Scientist: The target is an ESAT-6-like protein from Paenibacillus: MELMAMNLSVSYESLNTKSSEMTKHKDSFDTLIVQAKNTINGLTEAWQSDAQVQYKQRFDELQPTFEKFSQMLDEYAKFLKTSSEHYKSADEAVKRAAQGF

The starting binder is an antibody Fv: VH: EVQLQESGPSLVKPSQTLSLTCSVTGDSVSSDRWSWIRKFPGNKLEYMGYISLFGFIEYHPSLKSRISITRDTSKNQYYLQLNSVTTEDTATYYCASNGLEVWGAGTTVTVSS VL: DIVLTQSPATLSVTPGDSVSLSCRASQSVLYKLHWYQQKSHESPRLLIKYATTRASGIPSRFSGSGSGTDFTLSINSVETEDFGMYFCQQSKSWPETFGGGTKLEIK

The two are predicted to dock like this:
Amino acid sequence: MELMAMNLSVSYESLNTKSSEMTKHKDSFDTLIVQAKNTINGLTEAWQSDAQVQYKQRFDELQPTFEKFSQMLDEYAKFLKTSSEHYKSADEAVKRAAQGF
Amino acid sequence: EVQLQESGPSLVKPSQTLSLTCSVTGDSVSSDRWSWIRKFPGNKLEYMGYISLFGFIEYHPSLKSRISITRDTSKNQYYLQLNSVTTEDTATYYCASNGLEVWGAGTTVTVSS
Amino acid sequence: DIVLTQSPATLSVTPGDSVSLSCRASQSVLYKLHWYQQKSHESPRLLIKYATTRASGIPSRFSGSGSGTDFTLSINSVETEDFGMYFCQQSKSWPETFGGGTKLEIK
């Protein structure tokens, strides 16, 4: 009896919606990083101070970290999508098995 | 400094399983995303798949039915298995780090009877 | 799948020439377009990441430009060590894909 209650806190449609939301967050993050990079590069062309050069260098050094974060968002979105598909397939298989009796 | 080295057979018969090992030094196989890439005769490159630091795995859709990527943290290695190979799987196989920034030396595998 | 079309297929030049290599994507990849060099008997080497950022240790004669669907790798004053294959690659959408390559060869 308790197994049914534990199973019903999510739906495959809800997981699919959350997957799409996470993809949008990933796209927004990627866009923000590119926009920040463009702003910093524009400042460096117009303004050459020691502090500005150091900020640009440190921002460029964070590129691997930004990529790993973007990859994590993308992987989580795909995990949610795959989970949604598994729940849908399992539900359909249970319906077929019940019909065979 | 991260270094990658492929190892495995150079010749595999059709219908057999191709198995390759990538040995990683300078980083942990569990700390990043690690990839398999192949280059066909004629200079076509294909991103075959990867395993991430979270254990998430993604395969090229055309290979999904016959590819497996796994890792062994204790040996600091990750692996490629490609089942039911044909002569069209003849290629140079590379392992690569996240963002494809560091590549192994590559290993040429010929599928021939 | 996103198709990357590189042109020309072959560029024949003499050292000192400046060249541009094109990569066109079948749909937008934003700035997630990367350039690799592969010389004979060597592994690919990352040159440019995210359309415009030189990878560590890459000479300033290499530069990248573009966004969306049209991208260019420029080599200012080609040197003898630059001859080889050049590939573009997109990381926007899975499966990540490569262009067919441009061969840079000595005239």

Where do they meet?

Colleague: All structures and binding outcomes here are computed, not measured. HC and LC mark the binder's heavy and light chains, each numbered sequentially; residues without a prefix belong to the target.

The site is helical and rich in charges. HC D32, HC R33 and HC E58 form salt bridges with target K68, E75 and K78, respectively, and LC K32 forms one with D30. Among the aromatic contacts, HC F54 rests on M72, HC F56 on E75 and K78, LC Y31 on V34, and LC Y50 on Q63 and E67.

Scientist: What happens with HC F56I/LC T52D in the first round?

Colleague: Predicted binding is about the same, so the starting design remains the running best. Isoleucine keeps the ring's contacts with target E75 and K78, while the aspartate turns a marginal contact with K37 into a salt bridge. Either both swaps matter little or their effects cancel.

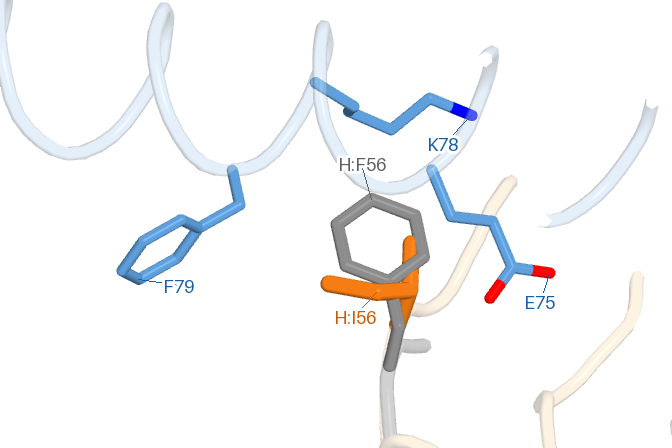
HC F56I, with the old side chain in gray, the new one in orange, and target E75, K78 and F79 in blue. Dashes in these pictures mark polar contacts in a single prediction; the text counts only contacts that most of the models share.

Scientist: What about HC R33G, in CDR-H1?

Colleague: It is predicted to bind far worse. Arginine lies against target Q71 and pairs with E75, whereas glycine has no side chain to do either. The variant cannot be placed reliably, so blaming those losses is an inference.

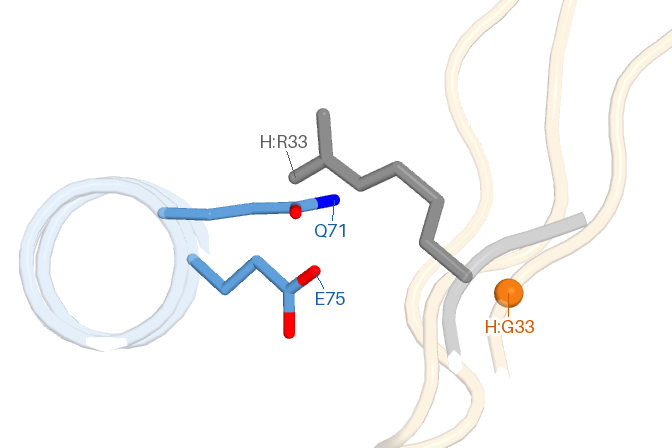
HC R33G beside target Q71 and E75.

Scientist: And LC Y31F, in CDR-L1?

Colleague: Predicted binding is essentially unchanged, and tyrosine stays. Phenylalanine still covers target V34 and also meets D30, suggesting that the hydroxyl adds little in this design.

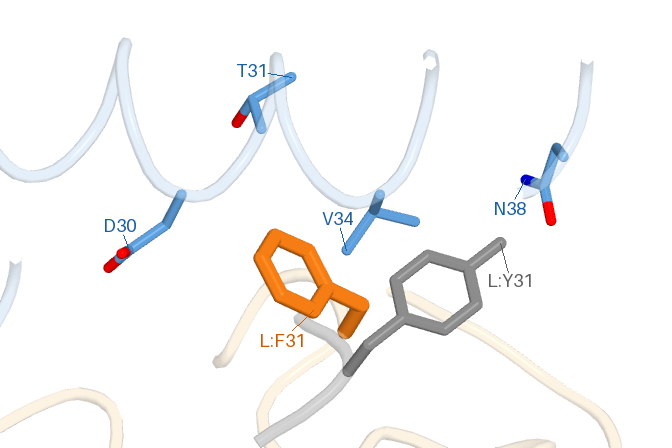
LC Y31F with target D30, T31, V34 and N38.

Scientist: How does HC D32L fare?

Colleague: This CDR-H1 swap is predicted to bind far worse. Leucine cannot replace the aspartate's salt bridge to target K68, which is a likely cause, though no trustworthy bound structure emerges to confirm it.

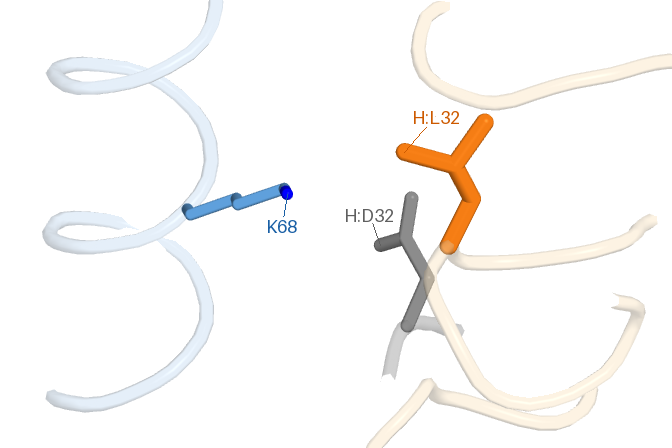
HC D32L near target K68.

Scientist: What does HC N98S do in CDR-H3?

Colleague: The variant is predicted to bind worse. Asparagine hydrogen-bonds to target Q71, but serine only grazes it. Both are polar, so the shorter reach is probably the problem.

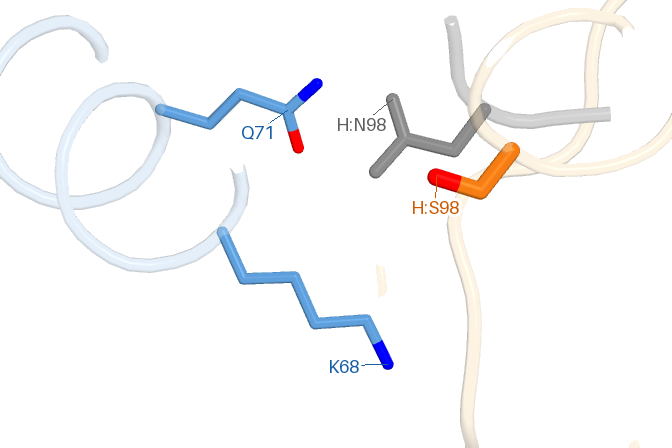
HC N98S with target K68 and Q71.

Scientist: Suppose the swap is LC K32D, in CDR-L1?

Colleague: Then the design is predicted to bind far worse. Although near target K26, the lysine pairs with D30 and hydrogen-bonds to S70. Aspartate would put an acid opposite D30, but its actual contacts are uncertain because the variant has no dependable placement.

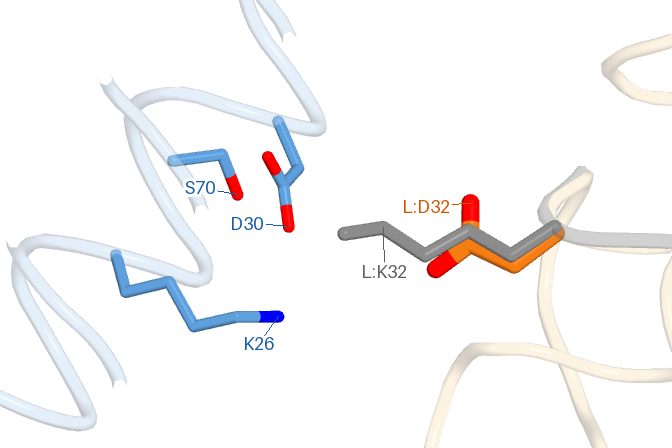
LC K32D laid onto the earlier design's pose, with target K26, D30 and S70.

Scientist: What about HC F56D, in CDR-H2?

Colleague: That is predicted to bind worse. The ring's packing against target E75 and K78 gives way to a negative charge close to E75. Charged side chains have hydrocarbon stems, which plausibly suit a nonpolar neighbor here.

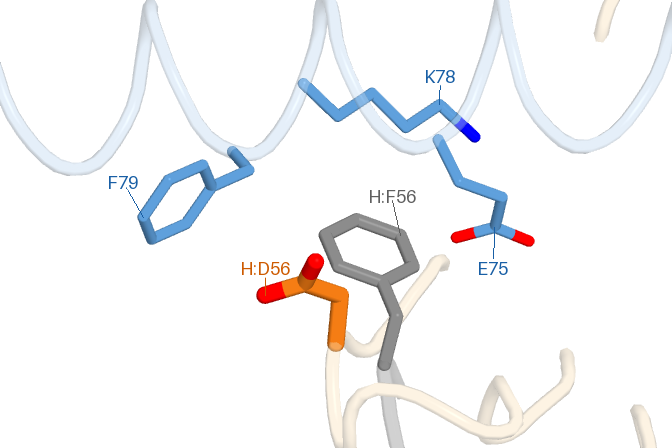
HC F56D beside target E75, K78 and F79.

Scientist: And HC F56D/LC Y31S together?

Colleague: The pair is predicted to bind far worse, with no convincing arrangement on the target. It removes one ring from target E75 and K78 and another from V34. Since HC F56D alone costs less, LC Y31S appears to add to the damage.

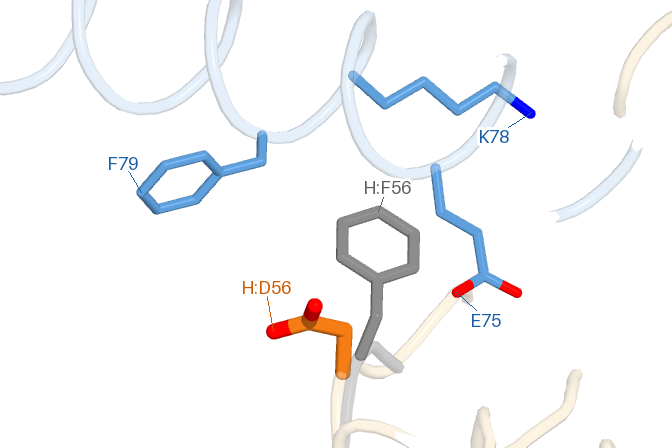
HC F56D, with the variant laid onto the earlier design's pose, near target E75, K78 and F79.

Scientist: What comes of LC W94F, in CDR-L3?

Colleague: It is predicted to bind better and becomes the running best. Either ring only brushes target K78, so direct contacts do not explain the gain. Elsewhere, HC F56 now reaches F79 and LC Y31 reaches I33; perhaps the smaller ring lets the antibody settle differently.

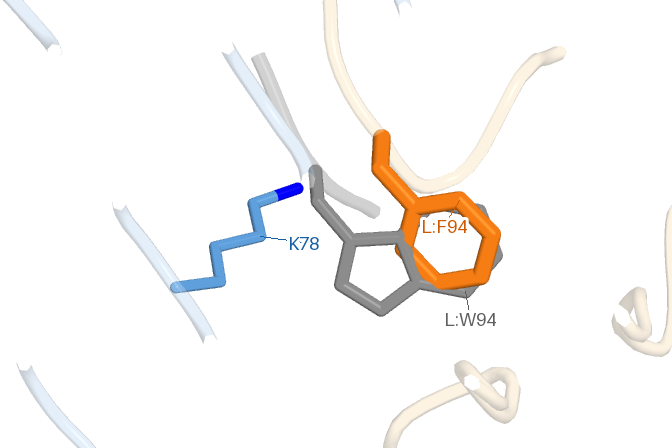
LC W94F near target K78.

Scientist: On that background, how does LC Y50N do?

Colleague: This one is predicted to bind worse. The CDR-L2 tyrosine lies along target Q63 and E67, while asparagine meets V34 as the antibody shifts. HC D32 loses its bridge to K68, and LC K32 its hydrogen bond to S70. The ring may therefore help position both chains.

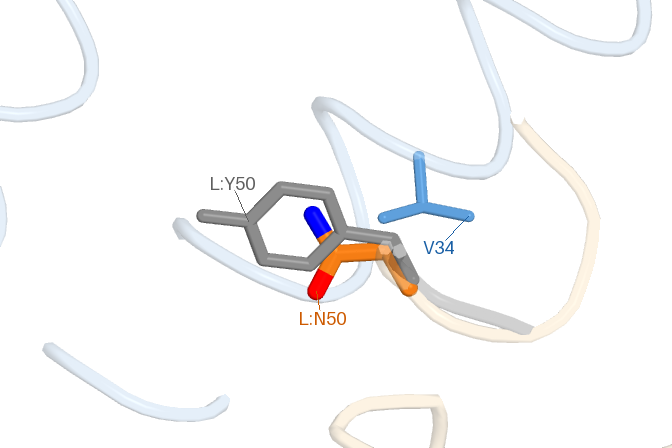
LC Y50N near target V34, with the old binder laid onto the new pose.

Scientist: What about HC L53F/F54S, neighbors in CDR-H2?

Colleague: Together they are predicted to bind better, and both join the running best. HC 54 gives up its packing on target M72, HC 53 has no stable contact to lose, and both new residues merely skim E75. Farther away, LC L30 gains D30 and V34, and LC Y31 trades I33 for K37. The local contacts do not explain the result, and neither swap can take sole credit.

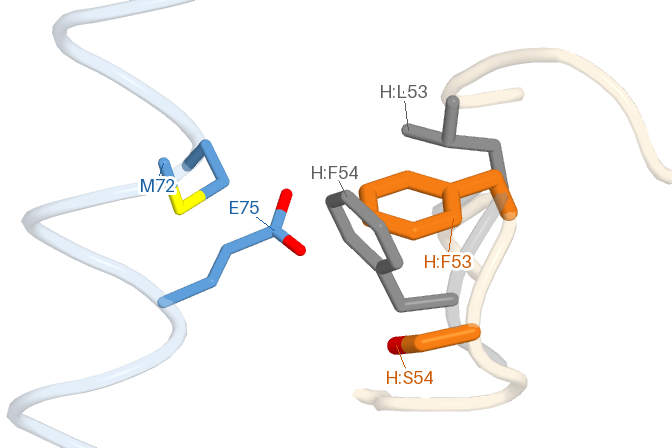
HC L53F/F54S with target M72 and E75.

Scientist: How does a round with HC F56D/LC F94Q turn out?

Colleague: The design is predicted to bind worse. Aspartate bridges to target K78, but sits against the like-charged E75 and loses the ring's contact with F79. Glutamine at LC 94 finds no lasting partner. A new salt bridge apparently cannot make up for what the two swaps cost.

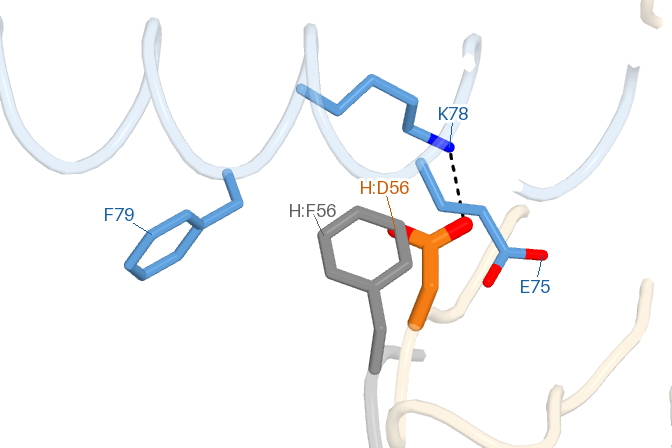
HC F56D with target E75, K78 and F79.

Scientist: And two glutamines, HC S54Q/F56Q?

Colleague: That combination is predicted to bind far worse. HC 54 still hardly meets target E75, while HC 56 exchanges packing across E75, K78 and F79 for a hydrogen bond to the E75 backbone. The missing ring is the likelier cause, although this round does not separate the swaps.

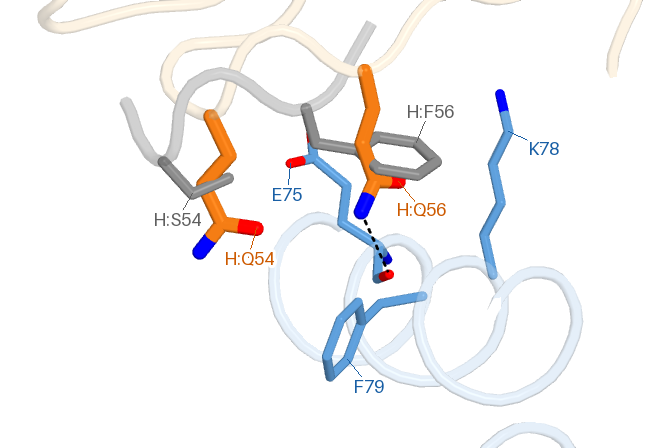
HC S54Q/F56Q beside target E75, K78 and F79.

Scientist: What happens with HC R33Y/Y50R?

Colleague: It is predicted to bind far worse. Tyrosine at HC 33 keeps the packing on target Q71 and hydrogen-bonds to its backbone and to E75, but the salt bridge disappears. At HC 50, in CDR-H2, a faint contact with E75 gives way to a positive charge near K78. Lost attraction and added repulsion may both contribute.

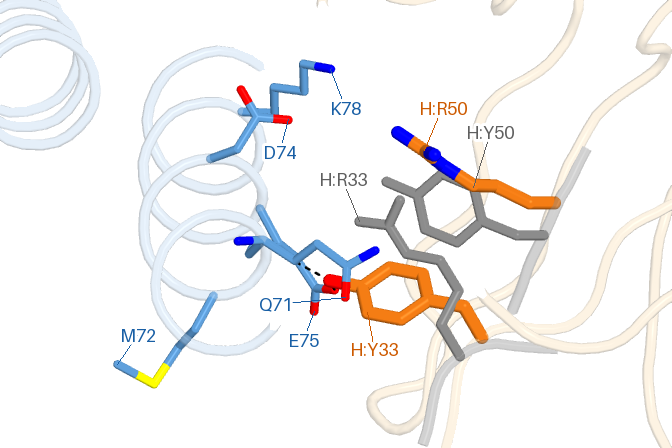
HC R33Y/Y50R with target Q71, M72, D74, E75 and K78.

Scientist: What does HC F56E do alone?

Colleague: With glutamate, the antibody is predicted to bind far worse. It hydrogen-bonds to target T82 but no longer covers E75, K78 and F79. This single swap supports the idea that a polar contact is a poor substitute for nonpolar packing here.

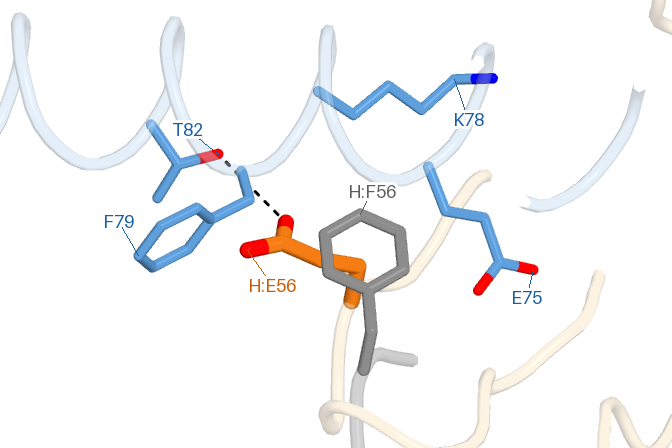
HC F56E with target E75, K78, F79 and T82.

Scientist: And LC K32D on the present running best?

Colleague: Again it is predicted to bind far worse. Here the lysine bridges to both target D30 and E67, whereas aspartate faces D30 with the same charge. Nearby, LC L30 loses D30 and V34, and LC Y31 loses its packing on K37, suggesting that repulsion unsettles the loop's contacts.

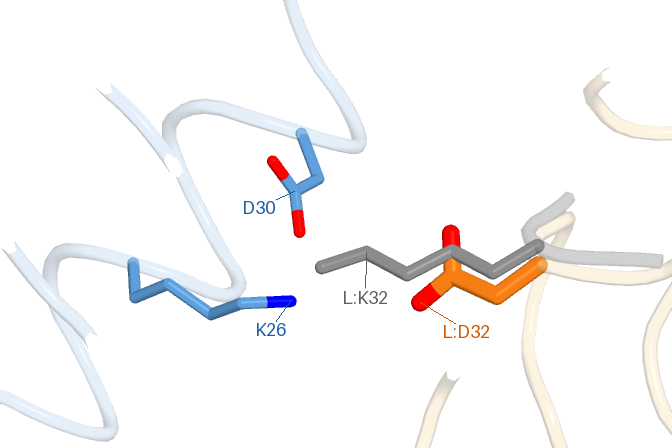
LC K32D near target K26 and D30, with the old binder laid onto the new pose.

Scientist: What about LC T52D by itself, in CDR-L2?

Colleague: It is predicted to bind better and is kept. Threonine's hydrogen bond to target K37 becomes a salt bridge, joined by a hydrogen bond to N41, while LC T53 gains contacts with D60 and Q63. These seem to outweigh placing an acid near D60. HC F56I may have masked this benefit in the first round, but the backgrounds also differ.

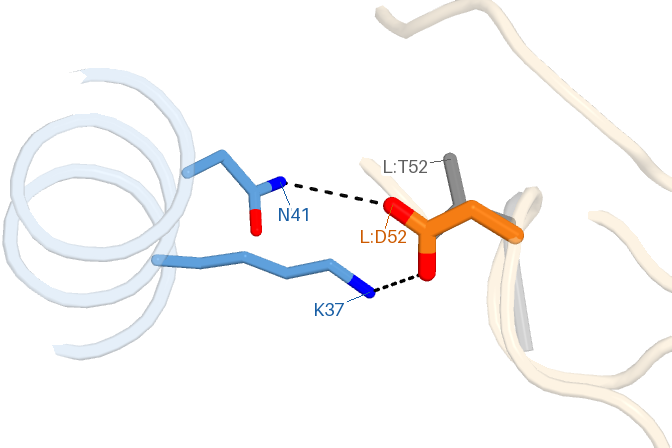
LC T52D beside target K37 and N41.

Scientist: Which design is best overall?

Colleague: The one carrying HC L53F/F54S and LC T52D/W94F. It is predicted to bind far better than the start, with a confidently modelled interface: VH: EVQLQESGPSLVKPSQTLSLTCSVTGDSVSSDRWSWIRKFPGNKLEYMGYISFSGFIEYHPSLKSRISITRDTSKNQYYLQLNSVTTEDTATYYCASNGLEVWGAGTTVTVSS VL: DIVLTQSPATLSVTPGDSVSLSCRASQSVLYKLHWYQQKSHESPRLLIKYADTRASGIPSRFSGSGSGTDFTLSINSVETEDFGMYFCQQSKSFPETFGGGTKLEIK

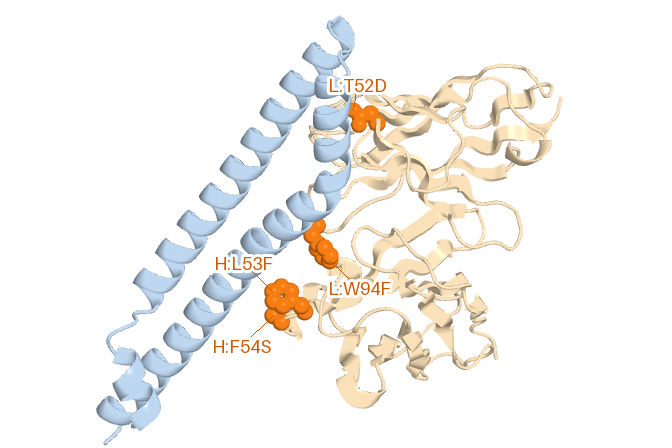
The final complex, with the target in pale blue, the binder in pale orange, and side chains that differ from the start as orange spheres.

Scientist: So what does this target want from a binder?

Colleague: The predictions favor matched charges: an acid at HC 32 for target K68, arginine at HC 33 for E75, lysine at LC 32 for D30 and E67, and aspartate at LC 52 for K37. HC E58 also pairs with K78, though no swap tests it. At HC 98, asparagine's reach to Q71 is preferred over serine's.

They also favor packing among those charges, with phenylalanine at HC 56 across target E75, K78 and F79, tyrosine at LC 50 along Q63, P64 and E67, and an aromatic ring at LC 31 over V34. Isoleucine may serve at HC 56, but appears only in a paired swap. At the margins, phenylalanine is favored at LC 94, as is the combination of HC F53 and HC S54, whose serine hydrogen-bonds to E75 in the final model.

The changes to avoid are removing or reversing the charges at HC 32, HC 33 and LC 32, and replacing the rings at HC 56, LC 50 or probably LC 31 with polar, nonaromatic side chains. At HC 56, such variants lose predicted binding even when they gain a hydrogen bond or salt bridge.